# Reading a nanobody interface with muconolactone Delta-isomerase

The starting design is a 121-residue nanobody that sits against muconolactone Delta-isomerase from the Bacteroidota/Chlorobiota group, mainly through its CDR2 and CDR3 loops. All structures and effects on binding described here are inferred by computation, and none has been measured.

Target sequence, possibly one domain of the protein: MNCIQAILTIDIDNLPANFQEIIKEEQAKIAQWKEEGILENFFLRQSKNGAVIIFKNVSQEQVETHMTTLPLYPLRKSIEYFPLIKQF

Starting nanobody: QVQLVESGGGVVQPGRSLRLSCAASGFISSIGVMGWYRQAPGKQRELVASILINTGTANYADSVKGRFTISRDNSKNTMYLQMNSLKPEDTAVYYCAKADHVYRAVDMDYWGQGTQVTVSS

A model of the two together, with the target as the first chain:
């Protein structure tokens, strides 16, 4: 199965006072992707400043578009994309 | 791995103040979020205030904005909630909570046992 890995790093030093609301909306978007069948896996990074999101059934161009809809997207430090071939 | 102990609850008259403390022990991350939640009888637990560990940026529920202040001391081991102008609707068990990752701010990893605050005449 072909997947797209998105590695998200958040600028946690500049989160605004409404960060609770932003995170709530972020989790709602992640849950929506699961319901749509495009979320393979979601990981919180042990660095405490980001996530790894594995997408399925979508192109990298579509993943890049989906990532722009995250409430935390404007507060990102970086996003890296890696096409993957799932082995098991 | 992290233990949280609340103190400072009590019975007070409307219009008075209380200061809650939350002592954290165990492995204390320099990144994450701490917060105060409350639960009144027959109601769901609700966020009162939270604070980012790394920056001190604070978030408040609308019902307490301007009356309550969340803070941490320089040791980063203790969080406080200064509760001014207390009202009967502030009566609840207050819980300290912590998460090691900001994404966990809506579903905290560690919880204290709670301290009762009762505001009545």
């Amino acid at each position: 199965m072909n997947c797209i890995q998105a590695i998200l790093t958040i600028d946690i030093d500049n989160l605004p006072a409404n960060f609770q609301e932003i995170i709530k909306e972020e989790q709602a978007k992640i849950a929506q992707w699961k319901e749509e069948g495009i979320l393979e896996n979601f990981f919180l990074r042990q660095s405490k400043n980001g996530a790894v999101i594995i997408f399925k059934n979508v192109s990298q161009e579509q993943v890049e578009t989906h990532m722009t809809t995250l409430p935390l997207y404007p507060l990102r430090k970086s996003i890296e994309y890696f096409p993957l071939i799932k082995q098991f | 791995q992290v233990q949280l102990v609340e103190s400072g609850g009590g019975v007070v008259q409307p219009g008075r103040s209380l200061r809650l403390s939350c002592a954290a022990s165990g492995f204390i991350s320099s990144i994450g979020v701490m917060g105060w939640y409350r639960q009144a009888p027959g109601k769901q637990r609700e966020l009162v205030a939270s604070i980012l560990i790394n920056t001190g940026t604070a978030n408040y529920a609308d019902s307490v904005k301007g009356r309550f202040t969340i803070s941490r001391d320089n040791s980063k081991n203790t969080m406080y909630l200064q509760m001014n102008s207390l009202k009967p609707e502030d009566t609840a068990v207050y819980y300290c909570a912590k998460a090691d990752h900001v994404y966990r701010a809506v579903d905290m990893d560690y919880w204290g046992q709670g301290t009762q605050v009762t505001v009545s005449s």

Residues are numbered sequentially along each chain, without an antibody numbering scheme.

The binder's CDR2 lies along the target's loop from Ile12 to Ala17 and reaches Phe19 and Gln20 on the adjoining helix. CDR3 follows that helix to Gln27 and also meets the target's Phe42, Leu44 and Leu72. CDR1 touches target Ile12 and Lys48. Each mutant is made from, and compared with, the best design so far, called the template.

## p.Tyr103Val

What happens when a CDR3 tyrosine becomes a small, branched valine? The mutation p.Tyr103Val is predicted to be strongly deleterious. Tyr103 packs against target Glu26, Phe42, Leu44, Ala51 and Leu72, and hydrogen-bonds to Glu26 and, through its backbone, Gln27. With valine, the nanobody cannot be placed reliably. Valine is probably too short to span this largely hydrophobic patch.

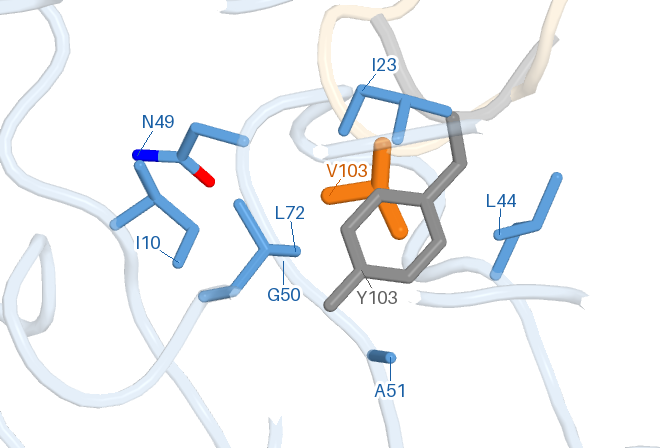
The p.Tyr103Val site, with the old side chain gray, the new one orange, and target residues including Ile23, Leu44 and Leu72 blue. Here and below, any dashes link polar atoms that lie close in one sampled model; the description keeps to bonds found in a majority of the models.

## p.Ala58Val

How does a little more bulk fare in CDR2? Here p.Ala58Val is predicted to be deleterious. Ala58 only grazes target Ala17 and Phe19, and valine grazes Ala17 alone. Next door, binder Asn59 trades its packing against Phe19 and Gln20 for Ala17, so the cost may come indirectly, through a displaced neighbour.

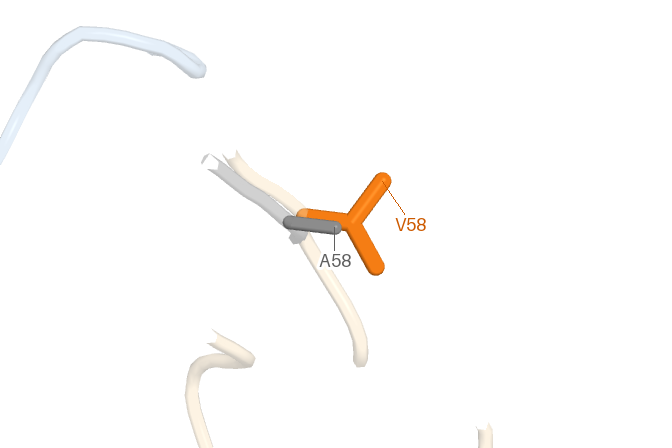
The p.Ala58Val site, with no target residue near enough to be drawn.

## p.Thr55Gly

What follows from removing a CDR2 threonine's side chain? The prediction for p.Thr55Gly is strongly deleterious. Thr55 rests against target Asp13, whereas glycine makes no lasting contact, and packing elsewhere against target Gln20, Ile23 and Lys48 disappears. Some new contacts form, but glycine's flexibility may make the loop harder to hold in place.

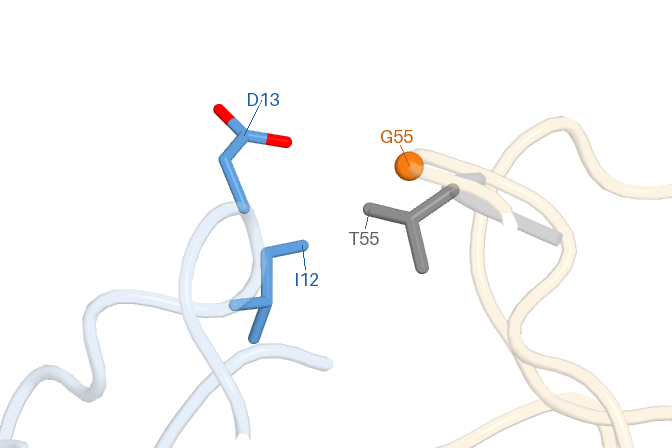
The mutation p.Thr55Gly beside target Ile12 and Asp13.

## p.Ser50Trp

And if a small CDR2 serine becomes tryptophan? A strongly deleterious effect is predicted for p.Ser50Trp. Serine touches and hydrogen-bonds to target Gln20. Tryptophan instead lies against target Phe19, while binder Val33, Leu52 and Asn59 all lose their hold on that ring. The indole appears to sacrifice a polar contact and crowd out existing packing.

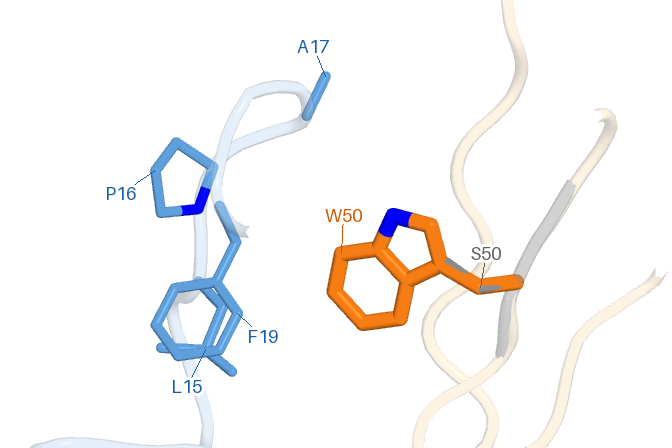
The mutation p.Ser50Trp near target Leu15, Ala17 and Phe19, with the old binder laid onto the new pose.

## p.Leu52Lys

How does the interface respond to a positive charge in CDR2? The mutation p.Leu52Lys is predicted to be severely deleterious. Leu52 nestles against target Leu15 and Phe19, and the lysine mutant has no dependable modelled position. A likely reason is that these nonpolar side chains cannot compensate a charged group for the water it loses.

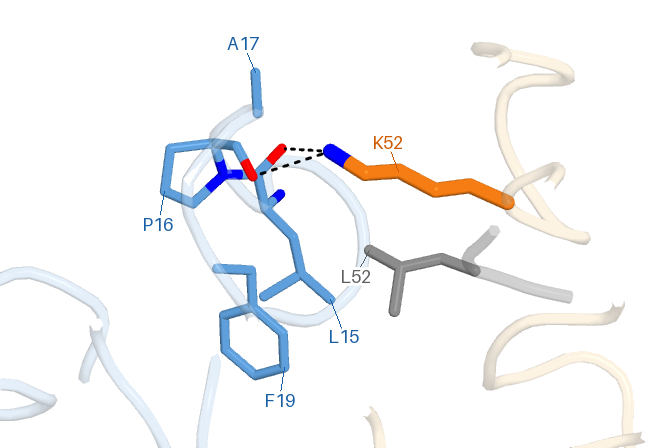
The p.Leu52Lys site with target Leu15, Pro16, Ala17 and Phe19.

## p.Arg104Asn

What does exchanging a CDR3 arginine for a shorter, uncharged amide do? The computed effect of p.Arg104Asn is deleterious. Arg104 lies against Leu44 on a target strand, which asparagine scarcely reaches. Arginine has a long hydrocarbon stem as well as a charge, and that reach may be what suits a leucine partner.

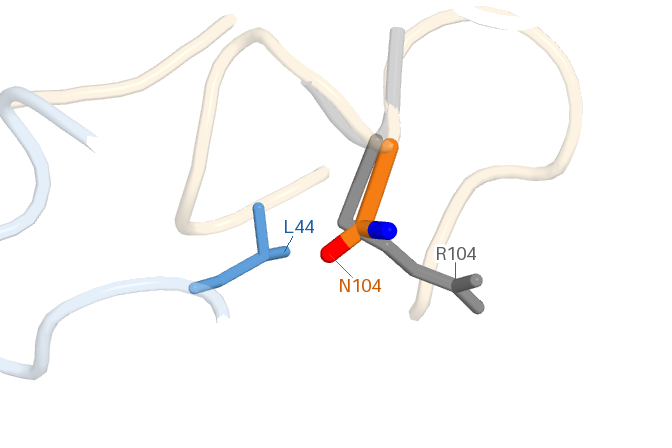
The mutation p.Arg104Asn next to target Leu44.

## p.Asn54His

What if a CDR2 amide gives way to an imidazole ring? The mutation p.Asn54His is predicted to be beneficial, and this mutant becomes the template. Asn54 hydrogen-bonds to target Asp13 and the backbone of Ile12. Histidine gives up the Asp13 bond, keeps the backbone bond and adds packing against Ile12. A ring that can both bond and pack seems to suit this loop, even though binder Asp100 and Val102 lose packing with target Lys48 and Ile23, respectively.

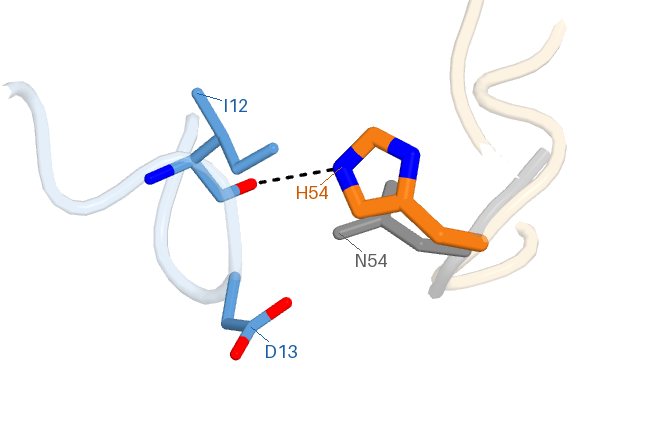
The p.Asn54His site alongside target Ile12 and Asp13.

## p.His54Ser

How does serine compare at the same CDR2 position? Against the new template, p.His54Ser is predicted to be strongly deleterious. Serine still bonds to the backbone of target Ile12 but no longer packs against that residue. Binder Leu47 and Asn59 also lose contacts with target Ala17, Phe19 and Gln20. Since asparagine, histidine and serine all make the backbone bond, their differences probably lie in the rest of the side chain.

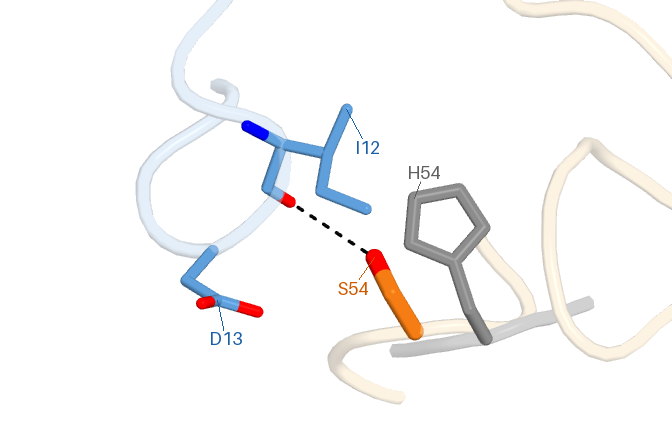
The mutation p.His54Ser with target Ile12 and Asp13.

## p.Tyr103Arg

What comes of putting a long, charged side chain in place of the CDR3 tyrosine? The expected effect of p.Tyr103Arg is strongly deleterious. Tyrosine bridges target Glu26 and the patch around Phe42, Leu44 and Leu72, but arginine yields no trustworthy complex. Although arginine could in principle pair with glutamate, its charge is probably a poor match for these mostly nonpolar surroundings.

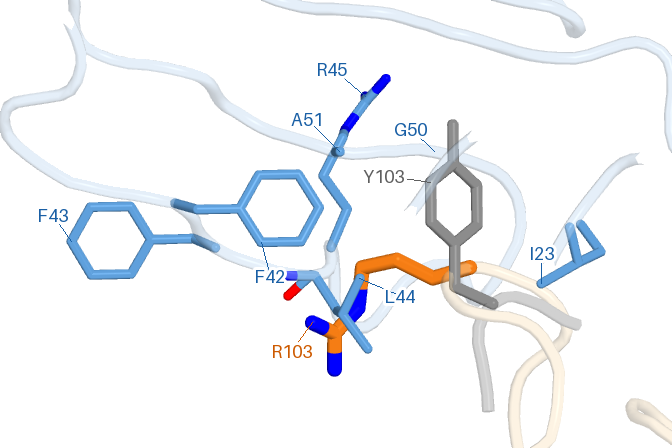
The p.Tyr103Arg mutant laid onto the earlier design's pose, near target Ile23, Phe42, Leu44 and Arg45.

## p.Val102Ala

What is the effect of trimming a CDR3 valine? The mutation p.Val102Ala is predicted to be highly deleterious. Val102 contacts target Leu15, and with alanine the nanobody's placement becomes uncertain. That modest contact hardly explains so large an effect, though the branched valine may also help shape the loop.

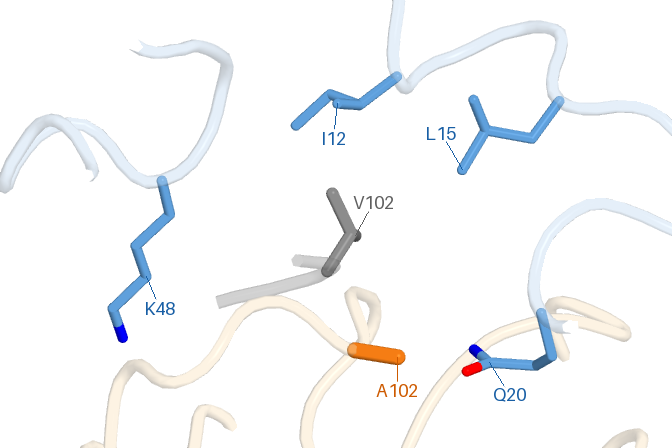
The p.Val102Ala site among target Ile12, Leu15, Gln20 and Lys48.

## p.Val102Phe

And what about enlarging that valine? For p.Val102Phe, the prediction is deleterious. Phenylalanine keeps target Leu15 and also reaches Ile10, Ile12, Ile23, Asn49 and Leu72. Meanwhile, binder Tyr103 loses its bond to target Glu26 and its packing with Ala51, and binder Asn59 loses a bond to the Ala17 backbone. The ring may win its contacts by unsettling others, so touching more of the target need not improve a design.

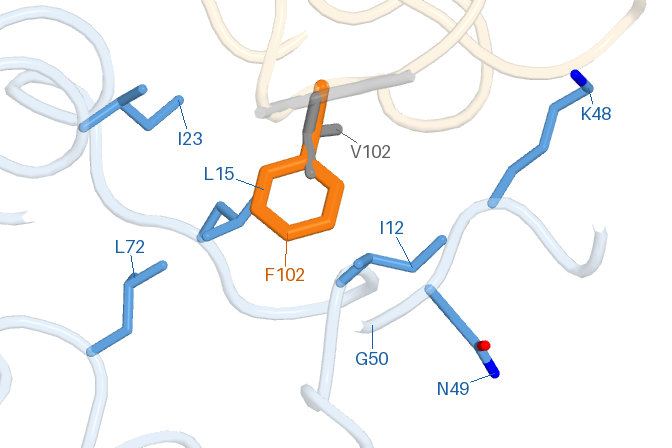
The mutation p.Val102Phe amid target residues including Ile12, Leu15, Ile23 and Leu72.

## p.His101Asn

What happens when a CDR3 histidine becomes a smaller amide? A beneficial effect is predicted for p.His101Asn, which joins His54 in the template. His101 packs against target Leu44 and Lys48 and bonds to the backbones of Arg45 and Gly50, whereas asparagine only brushes Leu44, Arg45 and Lys48.

Elsewhere, binder Ser29 gains a hydrogen bond to target Lys48, and binder Ala105 settles against Ile23. The binder's Tyr103 leaves target Glu26 and Ala51 and picks up Gly50. The smaller residue may let the surrounding loops sit more comfortably, since its own contacts do not explain the gain.

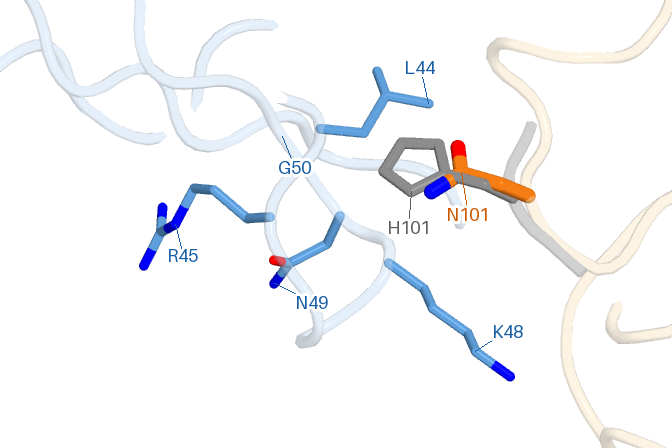
The p.His101Asn site with target Leu44, Arg45, Lys48, Asn49 and Gly50.

## p.Tyr103Ile

How does an aliphatic isoleucine fare in place of the CDR3 tyrosine? On this template, p.Tyr103Ile is predicted to be strongly deleterious. Isoleucine retains target Leu44 and Leu72 and adds Ile10, but loses Phe42, Gly50 and the backbone-mediated bond to Gln27. Hydrophobicity alone seems insufficient here, and length and shape probably matter too.

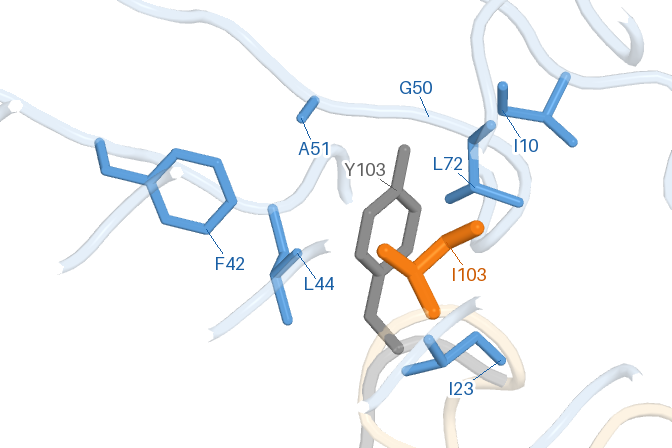
The mutation p.Tyr103Ile facing target residues including Ile10, Phe42, Leu44 and Leu72.

## p.Asp100Tyr

What does an aromatic ring do in place of a CDR3 aspartate? The mutation p.Asp100Tyr is predicted to be deleterious. Asp100 now only skims target Lys48, and tyrosine makes just glancing contact with Leu44 and Lys48. The contacts say little about the cause, though removing a negative charge near the lysine could contribute.

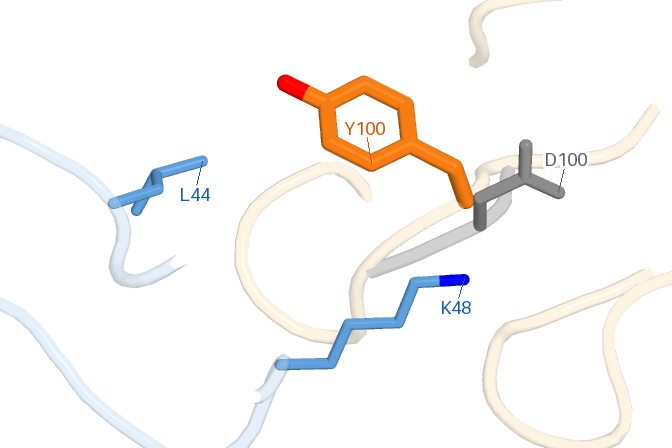
The p.Asp100Tyr site near target Leu44 and Lys48.

## p.Arg104Gly

What if the CDR3 arginine becomes glycine? The modelled effect of p.Arg104Gly is strongly deleterious. Packing against target Leu44 dwindles to faint contact with Leu44 and Gln27, and binder Leu47 and Asn59 lose contacts farther away. Both asparagine and glycine thus give up this position's hold on the leucine, and glycine may loosen CDR3 as well.

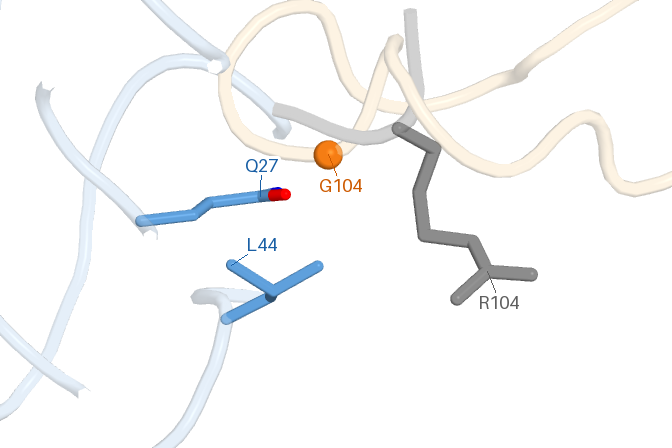
The mutation p.Arg104Gly with target Gln27 and Leu44.

## p.Ala105Gly

Does a single methyl group in CDR3 make a difference? Its removal in p.Ala105Gly is predicted to be strongly deleterious. The residue's backbone still bonds to target Gln20, but its packing against Ile23 is gone. Binder Leu47, His54 and Asn59 also lose contacts, which suggests that alanine helps seat the nanobody, perhaps by restraining the loop against the helix.

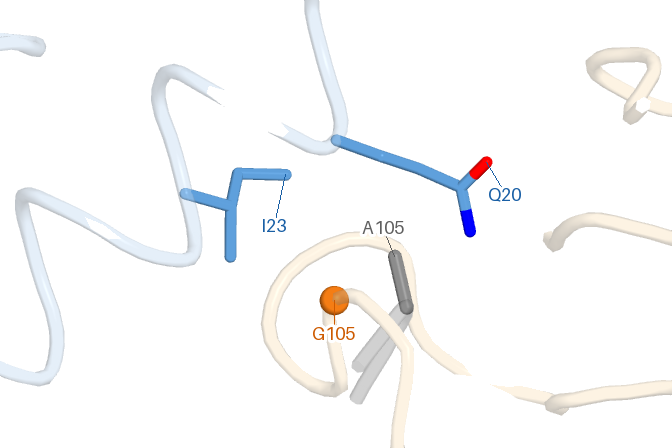
The p.Ala105Gly site beside target Gln20 and Ile23.

## p.Asp107Asn

What changes when a CDR3 aspartate loses its charge but keeps its shape? The mutation p.Asp107Asn is predicted to be neutral, and the template keeps aspartate. Asp107 hydrogen-bonds to target Gln27, while asparagine has no persistent partner. That bond apparently contributes little, perhaps because water can satisfy the same groups.

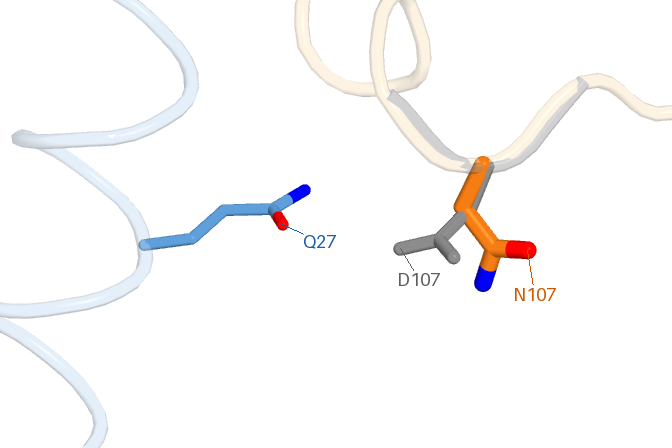
The mutation p.Asp107Asn near target Gln27.

## p.Tyr103Gln

How does a polar, uncharged glutamine compare with the CDR3 tyrosine? A deleterious effect is predicted for p.Tyr103Gln. Glutamine packs against target Ile10, Leu44 and Gly50 and bonds to the Gly50 backbone, but loses Phe42, Leu72 and the bond to Gln27. Its new hydrogen bond may explain why the penalty is milder than with valine, arginine or isoleucine.

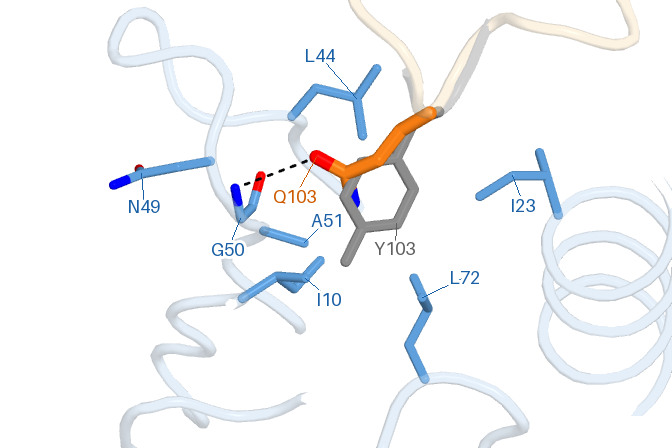
The p.Tyr103Gln site among target residues including Ile10, Leu44, Gly50 and Leu72.

## p.Asn59Ala

What results from shortening a CDR2 asparagine to alanine? The mutation p.Asn59Ala is predicted to be deleterious. Asn59 bonds to the backbone of target Ala17 and rests against Phe19 and Gln20. Alanine keeps only Phe19, so the amide probably helps secure the binder where the target's loop meets its helix.

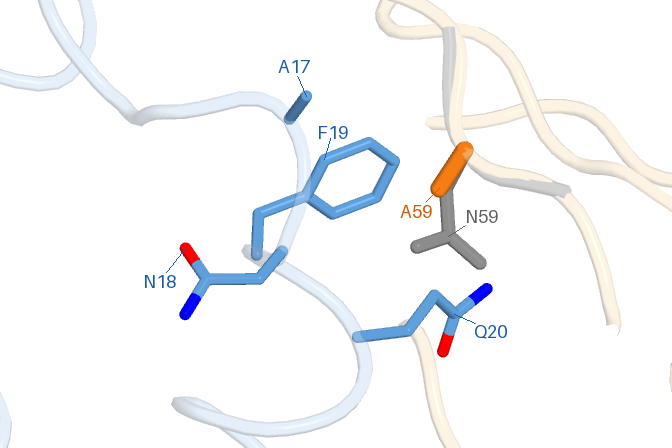
The mutation p.Asn59Ala with target Ala17, Asn18, Phe19 and Gln20.

## The resulting design

The best design overall is p.Asn54His + p.His101Asn. Together these mutations are predicted to be strongly beneficial relative to the start, and the interface is modelled with confidence.

Final nanobody: QVQLVESGGGVVQPGRSLRLSCAASGFISSIGVMGWYRQAPGKQRELVASILIHTGTANYADSVKGRFTISRDNSKNTMYLQMNSLKPEDTAVYYCAKADNVYRAVDMDYWGQGTQVTVSS

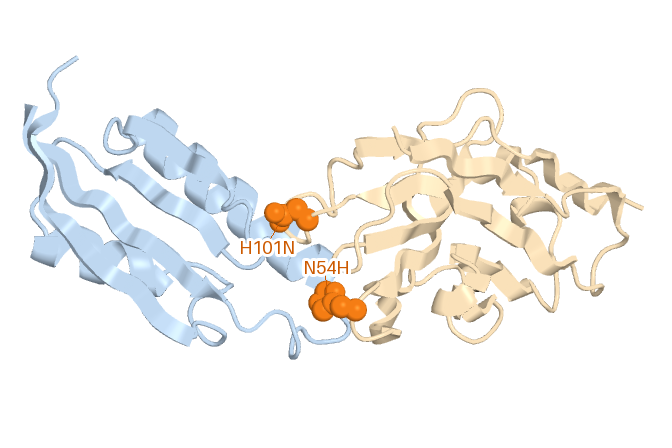
The whole final complex, with the target pale blue, the binder pale orange and the side chains of p.Asn54His + p.His101Asn as orange spheres.

## What this target wants from a binder

In CDR3, the predictions favor tyrosine at binder position 103 over every replacement tried, with its ring against target Phe42, Leu44, Gly50 and Leu72. Around it they favor a medium-sized hydrophobic valine at 102, the long arginine at 104 against target Leu44, and alanine at 105 against target Ile23. Position 101 does better with a lightly touching asparagine than with histidine, while 107 accepts either aspartate or asparagine.

In CDR2, they favor a small hydrogen-bonding serine at 50 for target Gln20 and a nonpolar leucine at 52 for target Leu15 and Phe19. Histidine at 54 both bonds to and packs against target Ile12, threonine at 55 meets Asp13, and asparagine at 59 reaches the Ala17 backbone.

The predictions disfavor positive charge at binder positions 52 and 103, glycine at 55, 104 and 105, very small side chains at 54, 59 and 102, and added bulk at 50, 58, 100 and 102. Overall, they favor side chains that suit their own patch of the target while leaving their neighbours well seated, even when a larger residue would touch more.